The target was dephospho-CoA kinase from a member of the Lentisphaerota, the enzyme that carries out the last step of coenzyme A synthesis. The sequence used may be a single domain of it.

Target sequence: MTFNYPSSVIGLSGGIGCGKSTALKIFSELECTIIESDKIVHELYEENSEDSARFRKILTDKWGNEVLTEGNLDRKKIGKIVFTNKNALEWLNSNTHPYVFSRAEMIIKASPKSRIIIFDIPLLFELGIEKDFSSTIAIWTNKEQQTKRLKARNWTEHEIYERIKNQLTPDIKLERASYGIINTGDLNYLKEQCKQILIKITKKINQKDGK

The binder was a minibinder of 94 residues, built mostly from helices.

Starting design: MNVRVLKILLKKDEFLTKLQLKHAVKDLREQKEKLRDDDDDDDDDDDEEKFEEQKKEAIEMAKILIEAYEESDDEEDEEELEELKELLEEIEEM

Here is the predicted structure of the unmutated complex.
Amino acid sequence: MTFNYPSSVIGLSGGIGCGKSTALKIFSELECTIIESDKIVHELYEENSEDSARFRKILTDKWGNEVLTEGNLDRKKIGKIVFTNKNALEWLNSNTHPYVFSRAEMIIKASPKSRIIIFDIPLLFELGIEKDFSSTIAIWTNKEQQTKRLKARNWTEHEIYERIKNQLTPDIKLERASYGIINTGDLNYLKEQCKQILIKITKKINQKDGK
Amino acid sequence: MNVRVLKILLKKDEFLTKLQLKHAVKDLREQKEKLRDDDDDDDDDDDEEKFEEQKKEAIEMAKILIEAYEESDDEEDEEELEELKELLEEIEEM
């Protein structure tokens, strides 16, 4: 099977409130390079670059200059457009993803070939792109922990519902991924799982490279 | 964690599934110690109910893993199976 990414590039996903930031920090401490899709999107909205200028034009061509505030994309206005409009959300995602993946590919090319890279893509499975990776990781958490984390971030019940209904369930993500991480809230257990998954990934990389 | 999630994980990696069981047992040991602690001022029936629920889940996890290992011909799996049976006995005696 041919993949779009080297075997050292691992797709990672978890549903909203799964606690992925803690897992990503652990992988970073284990010397993985972390690519966070949400961080790239945030930078795209705020930076002053050719990519950002092109992205602004795409959005203003679609929705008019009303999505700008003082010449910059207004995340709140765009959020209102897509909040309960599935077609608008899908359009926005499909026009945002090329920039995210272009930036990720630059980071991958600049990295040493032996470097394990964790590419955090929240909608990895919803987009059907898990097949582009030799290995993928899903982070699973129970509903209680998920709700606790989202409420600590000041999400309303309505906001939680709207985001969850547009995502595959954690069980389905776990089923589709190569590896699963069960996030119980216990940090030592999370660290041990991350370590064991990296051992297996390294072994798989070595086997694929003919060694 | 429920049985459905355990079965999903088992299909992927028996080692990680065993790790999940070992951590569930560790949590049960810690909860058992708290229930015995005379200095614990929290008289909370929910703690005992939570312990019993988690104990039942761990027993089911252990039994599922034991069934998976009983069909193996691998000598290394025989040691793992014995370890799993010992864990099940420990949980059942809690």
């Amino acid at each position: 099977m041919t993949f779009n990414y080297p075997s050292s590039v691992i797709g990672l996903s978890g549903g909203i409130g799964c606690g992925k930031s803690t897992a990503l920090k652990i992988f970073s401490e284990l010397e993985c390079t972390i690519i966070e899709s949400d961080k790239i999107v945030h930078e795209l909205y705020e930076e002053n670059s050719e990519d950002s200028a092109r992205f602004r034009k795409i959005l203003t061509d679609k929705w008019g200059n009303e999505v700008l505030t003082e010449g910059n994309l207004d995340r709140k206005k765009i959020g209102k457009i897509v909040f309960t409009n599935k077609n608008a959300l899908e359009w926005l995602n499909s026009n945002t993803h090329p920039y995210v993946f272009s930036r990720a590919e630059m980071i991958i090319k600049a990295s040493p070939k032996s470097r394990i890279i964790i590419f955090d893509i929240p909608l990895l499975f919803e987009l059907g792109i898990e097949k582009d990776f030799s290995s993928t990781i899903a982070i699973w958490t129970n509903k209680e922990q998920q709700t606790k984390r989202l409420k600590a971030r000041n999400w309303t019940e309505h906001e939680i519902y709207e985001r969850i209904k547009n995502q595959l369930t954690p069980d389905i993500k776990l089923e589709r991924a190569s590896y699963g991480i069960i996030n119980t809230g216990d940090l030592n257990y999370l660290k041990e799982q991350c370590k064991q998954i990296l051992i297996k990934i390294t072994k798989k990389i070595n086997q694929k490279d003919g060694k | 964690m429920n049985v459905r999630v355990l079965k999903i994980l088992l299909k992927k990696d028996e080692f990680l599934t065993k790790l999940q069981l070992k951590h569930a047992v560790k949590d049960l040991r810690e909860q058992k110690e708290k229930l015995r602690d005379d200095d614990d001022d929290d008289d909370d029936d929910d703690d005992e109910e939570k312990f019993e629920e988690q104990k039942k889940e761990a027993i089911e996890m252990a039994k599922i893993l034991i069934e998976a290992y009983e069909e193996s011909d691998d000598e290394e799996d025989e040691e793992e199976l014995e370890e799993l049976k010992e864990l099940l006995e420990e949980i059942e005696e809690m």

The structures were modelled, and every effect on binding given here comes from a computed judgement of the interface, not from a measurement.

In the starting model, the binder's first two helices lay against the target. On helix 1, Arg4 formed a salt bridge with the target's Asp171, while Val5 sat against Trp140, Ile8 against Leu174 and Glu175, and Leu9 against Ile182. Lys12, at the end of that helix, hydrogen-bonded to the target's backbone at Leu174, Glu175 and Ala177. In the loop that followed, Asp13 paired with the target's Lys200. Helix 2 then brought Phe15 to Gln196, Leu16 to Ile197, Leu19 to Tyr189 and Glu192, and both Gln20 and His23 to Tyr189. Met1 added contacts with Trp140 and Ile182. The later helices stood away from the target.

The first trial joined two edits, Ile8Arg and Phe15Glu. Ile8, on helix 1, had rested on the target's Leu174 and Glu175, and Phe15, near the start of helix 2, had covered Gln196. The pair was worth a look, because it was predicted to impair binding to the target. The starting design stayed the best design so far. Neither Arg8 nor Glu15 could be placed with confidence. A likely reason is that two greasy side chains had been exchanged for charged ones, though the trial could not divide the blame between them.

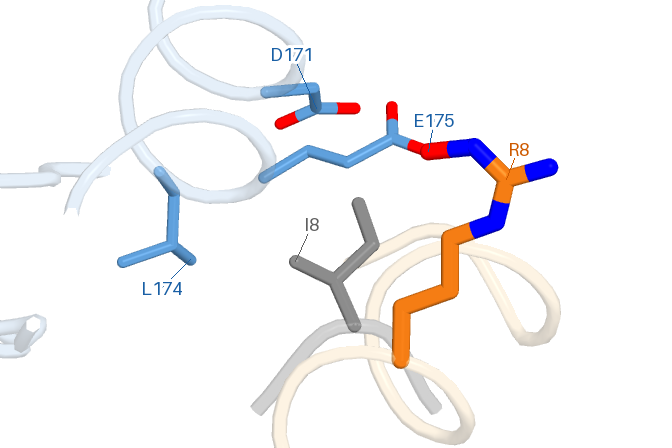
Close-up of Ile8Arg, with the old side chain in gray, the new one in orange and the target's Asp171, Leu174 and Glu175 in blue. The close-ups each come from a single predicted structure, whose polar contacts are dashed; the text counts only contacts that most of the models share.

The second trial joined Val5Ile and Glu33Lys. Val5 faced the target's Trp140 from helix 1; Glu33 lay far along helix 2 with no steady contact. With both edits made in this binder, predicted binding to the target went up, and both were carried forward. Ile5 touched Leu174 as well as Trp140. Leu9 also gained Leu174, and Lys12 and Leu16 each reached Tyr179, while Met1 let go of Trp140 and Lys12 of Glu175. Isoleucine's extra carbon probably helped fill the greasy patch, but Glu33Lys was never tried alone, so its share is unknown.

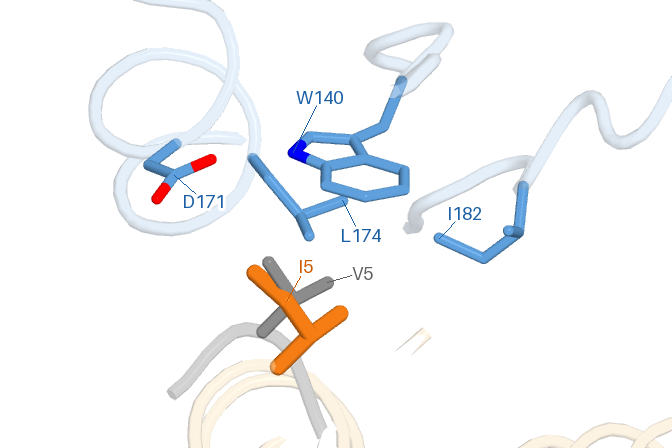
Close-up of Val5Ile, with the target's Trp140, Asp171, Leu174 and Ile182.

The third trial was Leu19Ile. In the best design so far, Leu19 sat in the middle of the helix 2 face, against the target's Glu192. It was through Leu19Ile that the binder was modified, and its predicted affinity for the target rose. The edit was carried forward. Ile19 touched Tyr189 and Gln196 in addition to Glu192. The two side chains are equally greasy and differ only in shape, so the likely reason is that the branching of isoleucine suited this spot better.

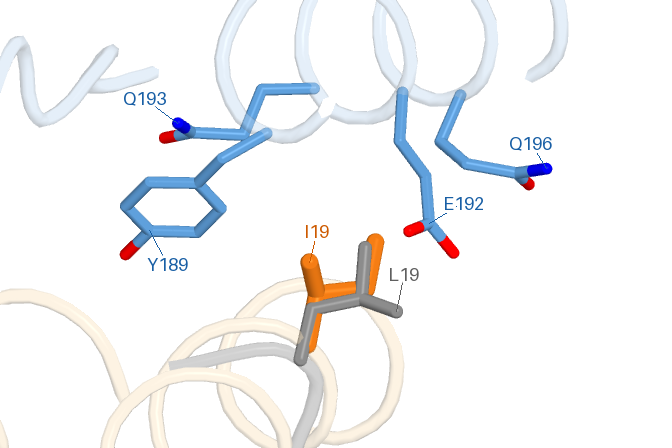
Close-up of Leu19Ile, with the target's Tyr189, Glu192, Gln193 and Gln196.

The fourth trial was Phe15Ile. Phe15 now lay across the target's Gln196 and Lys200, next to the loop that holds the binder's Asp13. Phe15Ile was worth a look, because it was predicted to impair binding to the target, and by a large margin. The edit was dropped. Ile15 kept only a faint contact with Lys200 and none with Gln196. Isoleucine is greasy too, so the loss probably came from giving up the size and flat ring of phenylalanine.

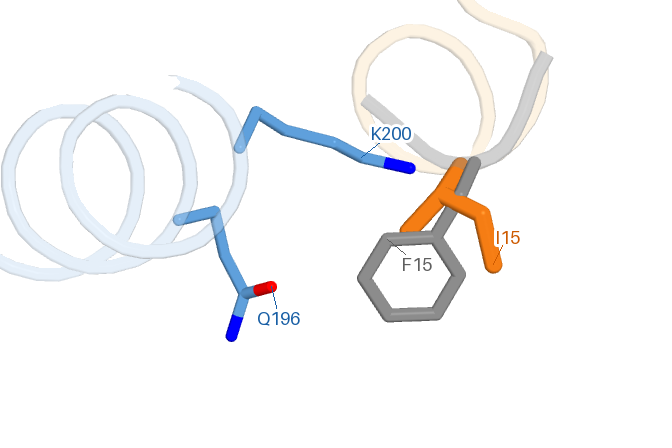
Close-up of Phe15Ile, with the target's Gln196 and Lys200.

The fifth trial was Leu81Ala, on helix 4, where Leu81 had no steady contact with the target. With Leu81Ala made in this binder, predicted binding to the target went down, and the best design so far was kept. Ala81 made no contact either, and Leu9 even picked up Gly180. The interface contacts therefore do not explain the drop. Trimming a large greasy side chain may have loosened the binder's own packing, but that is a guess.

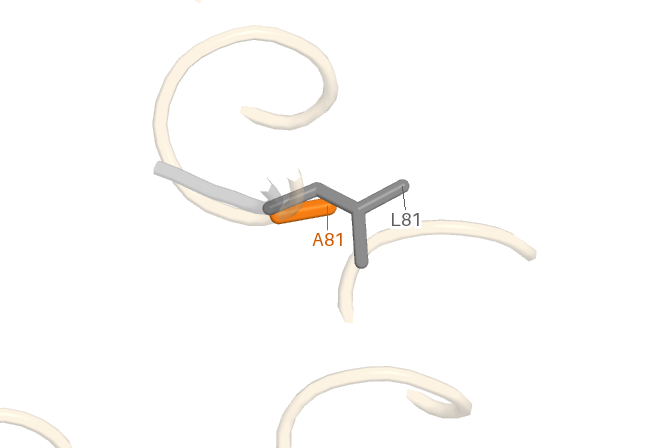
Close-up of Leu81Ala, where no target residue is close enough to be drawn.

The sixth trial was Lys22Arg. Lys22 was on helix 2, beside the contact face but without a steady partner on the target. It was through Lys22Arg that the binder was modified, and its predicted affinity for the target held steady. The best design so far was left as it was. Arg22 found no steady partner, and the one new contact was again Leu9 with Gly180. Both side chains are long and positively charged, which probably explains why so little changed.

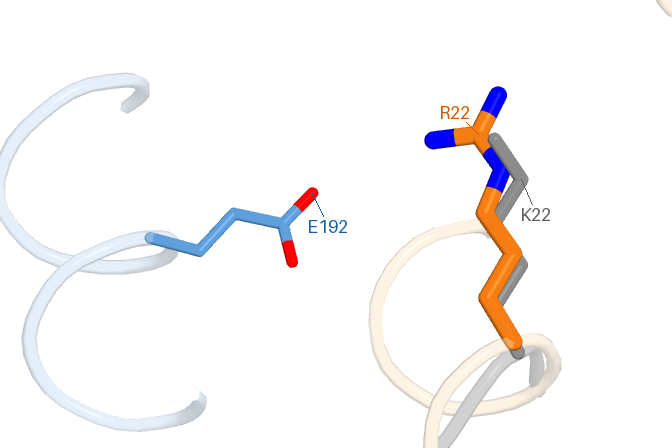
Close-up of Lys22Arg, with the target's Glu192.

The seventh trial put Phe15Ile and Lys22Arg together. As before, Phe15 covered the target's Gln196 and Lys200, and Lys22 had no steady contact. The combination was worth a look, because it was predicted to impair binding to the target severely. It was not carried forward. The model gave neither Ile15 nor Arg22 a dependable position. Lys22Arg had made about no difference alone and Phe15Ile had cost a great deal, so the lost phenylalanine probably accounts for most of this result too.

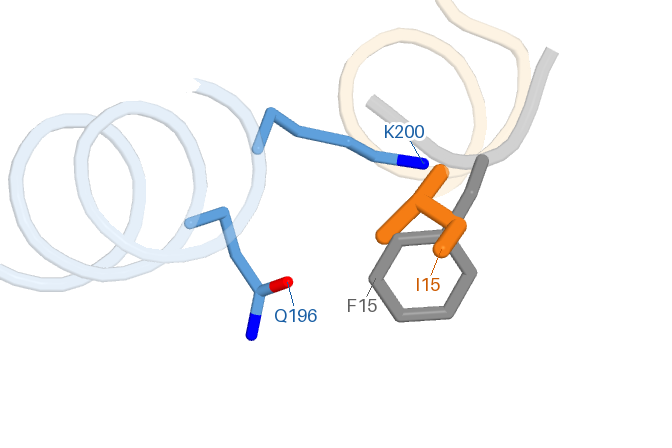
Close-up of Phe15Ile in the design that also carried Lys22Arg, with the target's Gln196 and Lys200.

The eighth trial was Leu9Asn. Leu9, on helix 1, was pressed against the target's Leu174 and Ile182. With Leu9Asn made in this binder, predicted binding to the target went far down, and the edit was dropped. Asn9 only grazed Leu174, Gly180 and Ile182. Some neighbours made up ground: Ile5 reached Ile182, Leu16 reached Gln193, and the side chain of Gln20 hydrogen-bonded to the backbone of Gly180. Others lost it, as Met1 left Ile182 and both Lys12 and Leu16 left Tyr179. The likely reason is that asparagine put a polar group where the target offers greasy side chains.

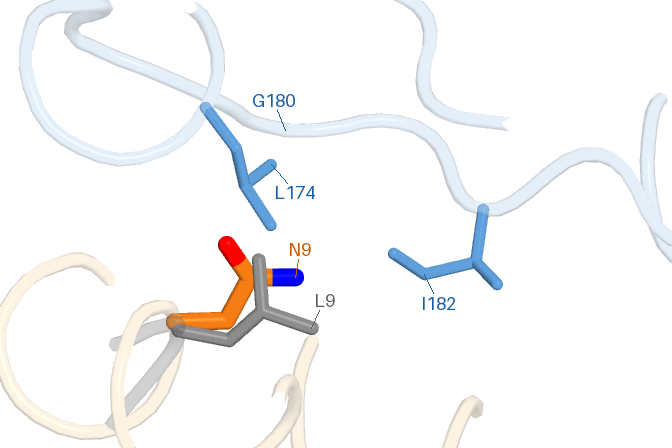
Close-up of Leu9Asn, with the target's Leu174, Gly180 and Ile182.

The ninth trial was Ile5Lys, at a position already changed once. Ile5 rested on the target's Trp140 and Leu174. It was through Ile5Lys that the binder was modified, and its predicted affinity for the target fell steeply. The best design so far kept Ile5. Lys5 had no pose that could be trusted. A positive charge probably sat badly against Trp140 and Leu174, neither of which can balance it.

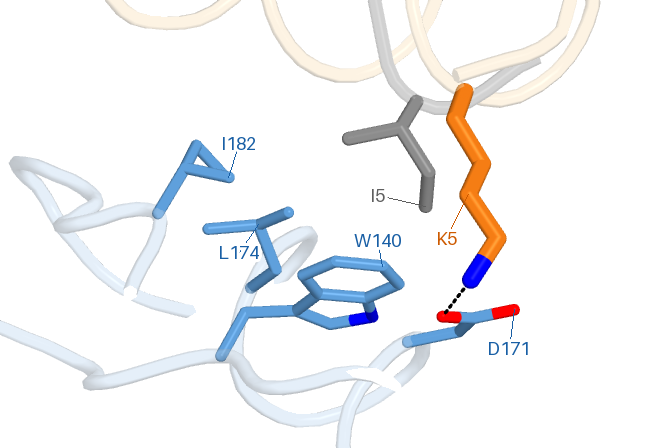
Close-up of Ile5Lys, with the target's Trp140, Asp171, Leu174 and Ile182.

The tenth trial was His23Phe. His23, farther along helix 2, touched the target's Asp186 and Tyr189. His23Phe was worth a look, because it was predicted to impair binding to the target by a wide margin. His23 stayed. Phe23 could not be positioned reliably. Phenylalanine keeps a ring but has no polar group to offer Asp186, which may be why it failed.

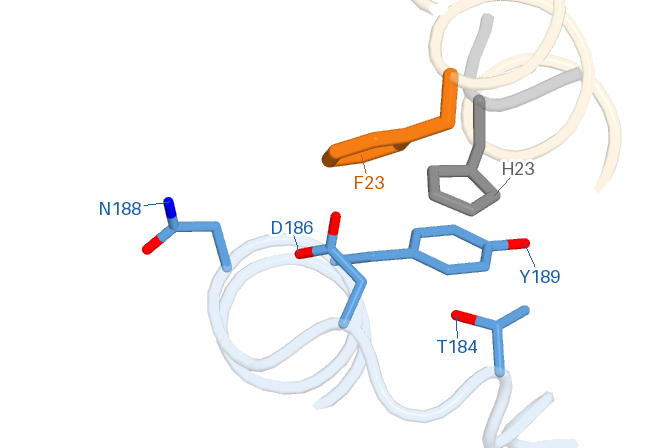
Close-up of His23Phe, with the target's Thr184, Asp186, Asn188 and Tyr189.

The eleventh trial was His23Tyr, at the same place against Asp186 and Tyr189. With His23Tyr made in this binder, predicted binding to the target went far down, and the edit was not kept. Yet Tyr23 still touched both Asp186 and Tyr189, and Lys12 regained Glu175. The contacts alone do not explain the loss. One possibility is that histidine can carry a positive charge near the acidic Asp186, which tyrosine cannot.

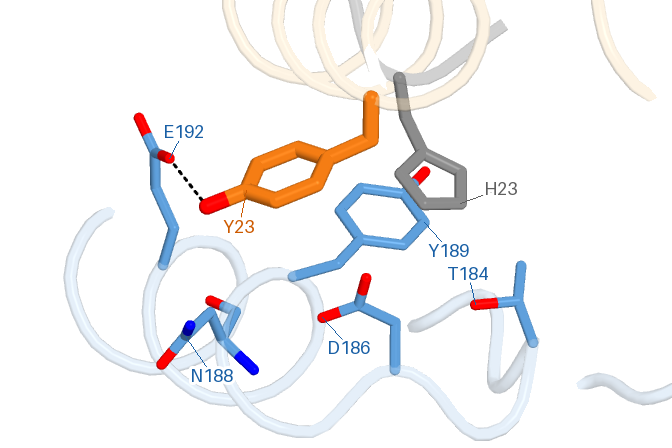
Close-up of His23Tyr, with the target's Thr184, Asp186, Asn188, Tyr189 and Glu192.

The twelfth trial joined Asp13Tyr and His23Thr. Asp13, in the loop between helices 1 and 2, held a salt bridge with the target's Lys200, and His23 again met Asp186 and Tyr189. It was through this pair of edits that the binder was modified, and its predicted affinity for the target fell sharply. Neither was carried forward. The model settled on no reliable place for Tyr13 or Thr23. Losing the negative charge opposite Lys200 probably hurt, but the two edits were made together and their costs cannot be separated.

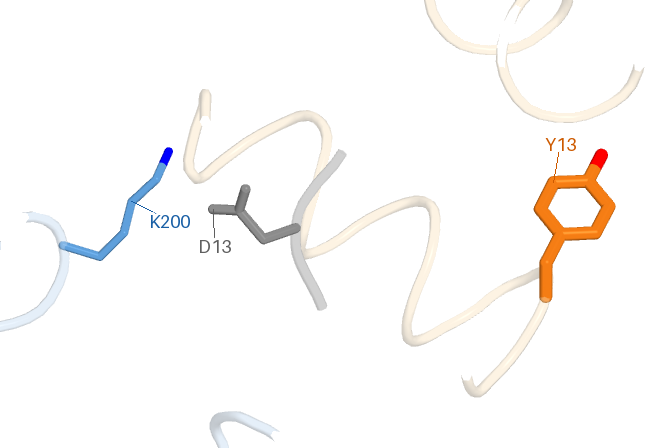
Close-up of Asp13Tyr, laid onto the earlier design's pose, with the target's Lys200.

The thirteenth trial was His23Met, with the same old contacts to Asp186 and Tyr189. His23Met was worth a look, because it was predicted to impair binding to the target badly. The best design so far again kept His23. Met23 had no dependable pose. Methionine is flexible and greasy, and like the other replacements here it cannot carry histidine's positive charge.

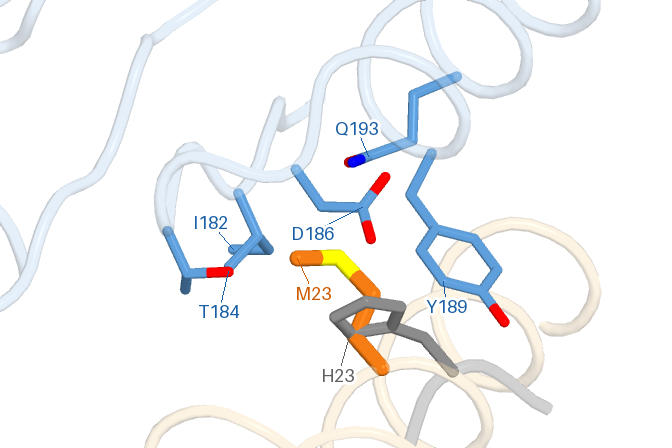
Close-up of His23Met, with the target's Ile182, Thr184, Asp186, Tyr189 and Gln193.

The fourteenth trial was Glu90Asp, near the end of helix 4, where Glu90 had no steady contact with the target. With Glu90Asp made in this binder, predicted binding to the target went up, and the edit was carried forward. Asp90 touched nothing on the target. Nearer the interface, Lys12 gained Ser178, and the side chain of Gln20 exchanged its hydrogen bond with Tyr189 for one to the backbone of Gly180. Met1 lost Ile182, and Ile19 lost Tyr189. Charge was unchanged and the site was remote, so the contacts give no clear reason for the gain.

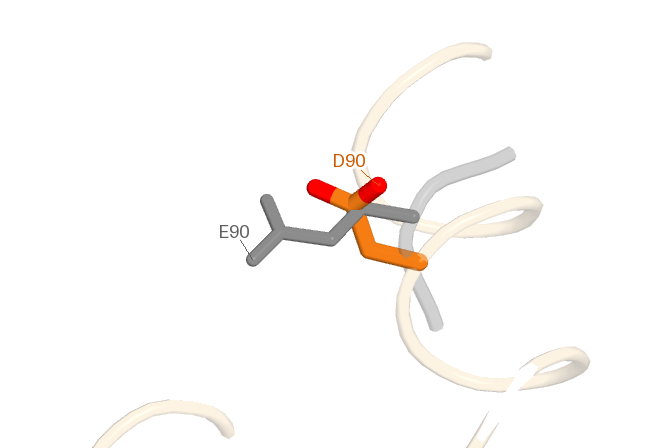
Close-up of Glu90Asp, where no target residue is close enough to be drawn.

The fifteenth trial joined Glu71Lys, on helix 3, with Leu81Ala, on helix 4. Neither Glu71 nor Leu81 had a steady contact with the target. It was through these two edits that the binder was modified, and its predicted affinity for the target fell heavily. Neither was kept. Lys71 and Ala81 touched nothing on the target. Met1 regained Ile182 and Phe15 regained Gln196, but Gln20 lost its hydrogen bond to the backbone of Gly180. Leu81Ala had already looked harmful alone in an earlier background; what Glu71Lys added remains uncertain.

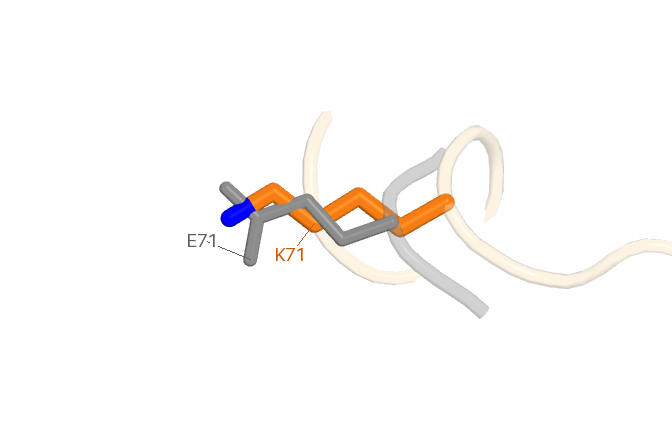
Close-up of Glu71Lys, where no target residue is close enough to be drawn.

The best design overall was therefore the one from the fourteenth trial, with Val5Ile, Glu33Lys, Leu19Ile and Glu90Asp. It was predicted to bind far better than the starting design, with a confidently modelled interface.

Final design: MNVRILKILLKKDEFLTKIQLKHAVKDLREQKKKLRDDDDDDDDDDDEEKFEEQKKEAIEMAKILIEAYEESDDEEDEEELEELKELLEDIEEM

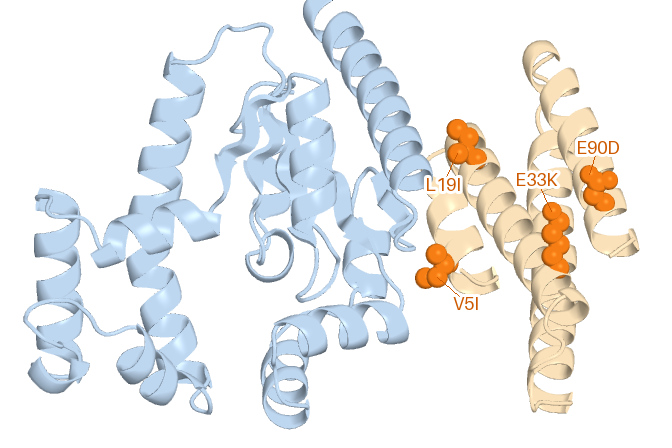
The whole final complex, with the target in pale blue, the binder in pale orange and the side chains that differ from the start as orange spheres.

For this target, the predictions favor a greasy stripe on helix 1. Position 5 wants isoleucine against Trp140 and Leu174, and position 9 wants leucine against Leu174 and Ile182; lysine at the first and asparagine at the second were both costly. Ile8 appears to belong to the same stripe, though it was tested only alongside Phe15Glu. On helix 2, position 19 favors isoleucine over leucine, and position 15 favors phenylalanine over isoleucine, even though the final model shows no steady contact for Phe15. Position 23 favors histidine near Asp186 and Tyr189: phenylalanine, tyrosine and methionine all failed there, as did threonine when paired with Asp13Tyr.

Around the greasy stripe, the final model has Arg4 paired with Asp171, Asp13 with Lys200, Lys12 hydrogen-bonded to the backbone at Leu174, Glu175 and Ala177, and Gln20 hydrogen-bonded to Gln193 and the backbone of Gly180. These look worth keeping, but Arg4, Lys12 and Gln20 were never varied, and Asp13 was changed only together with His23. Away from the interface, Leu81 is best left alone, Lys22 tolerates arginine, and the gain from Glu90Asp is a reminder that a distant edit can shift a prediction without a visible cause.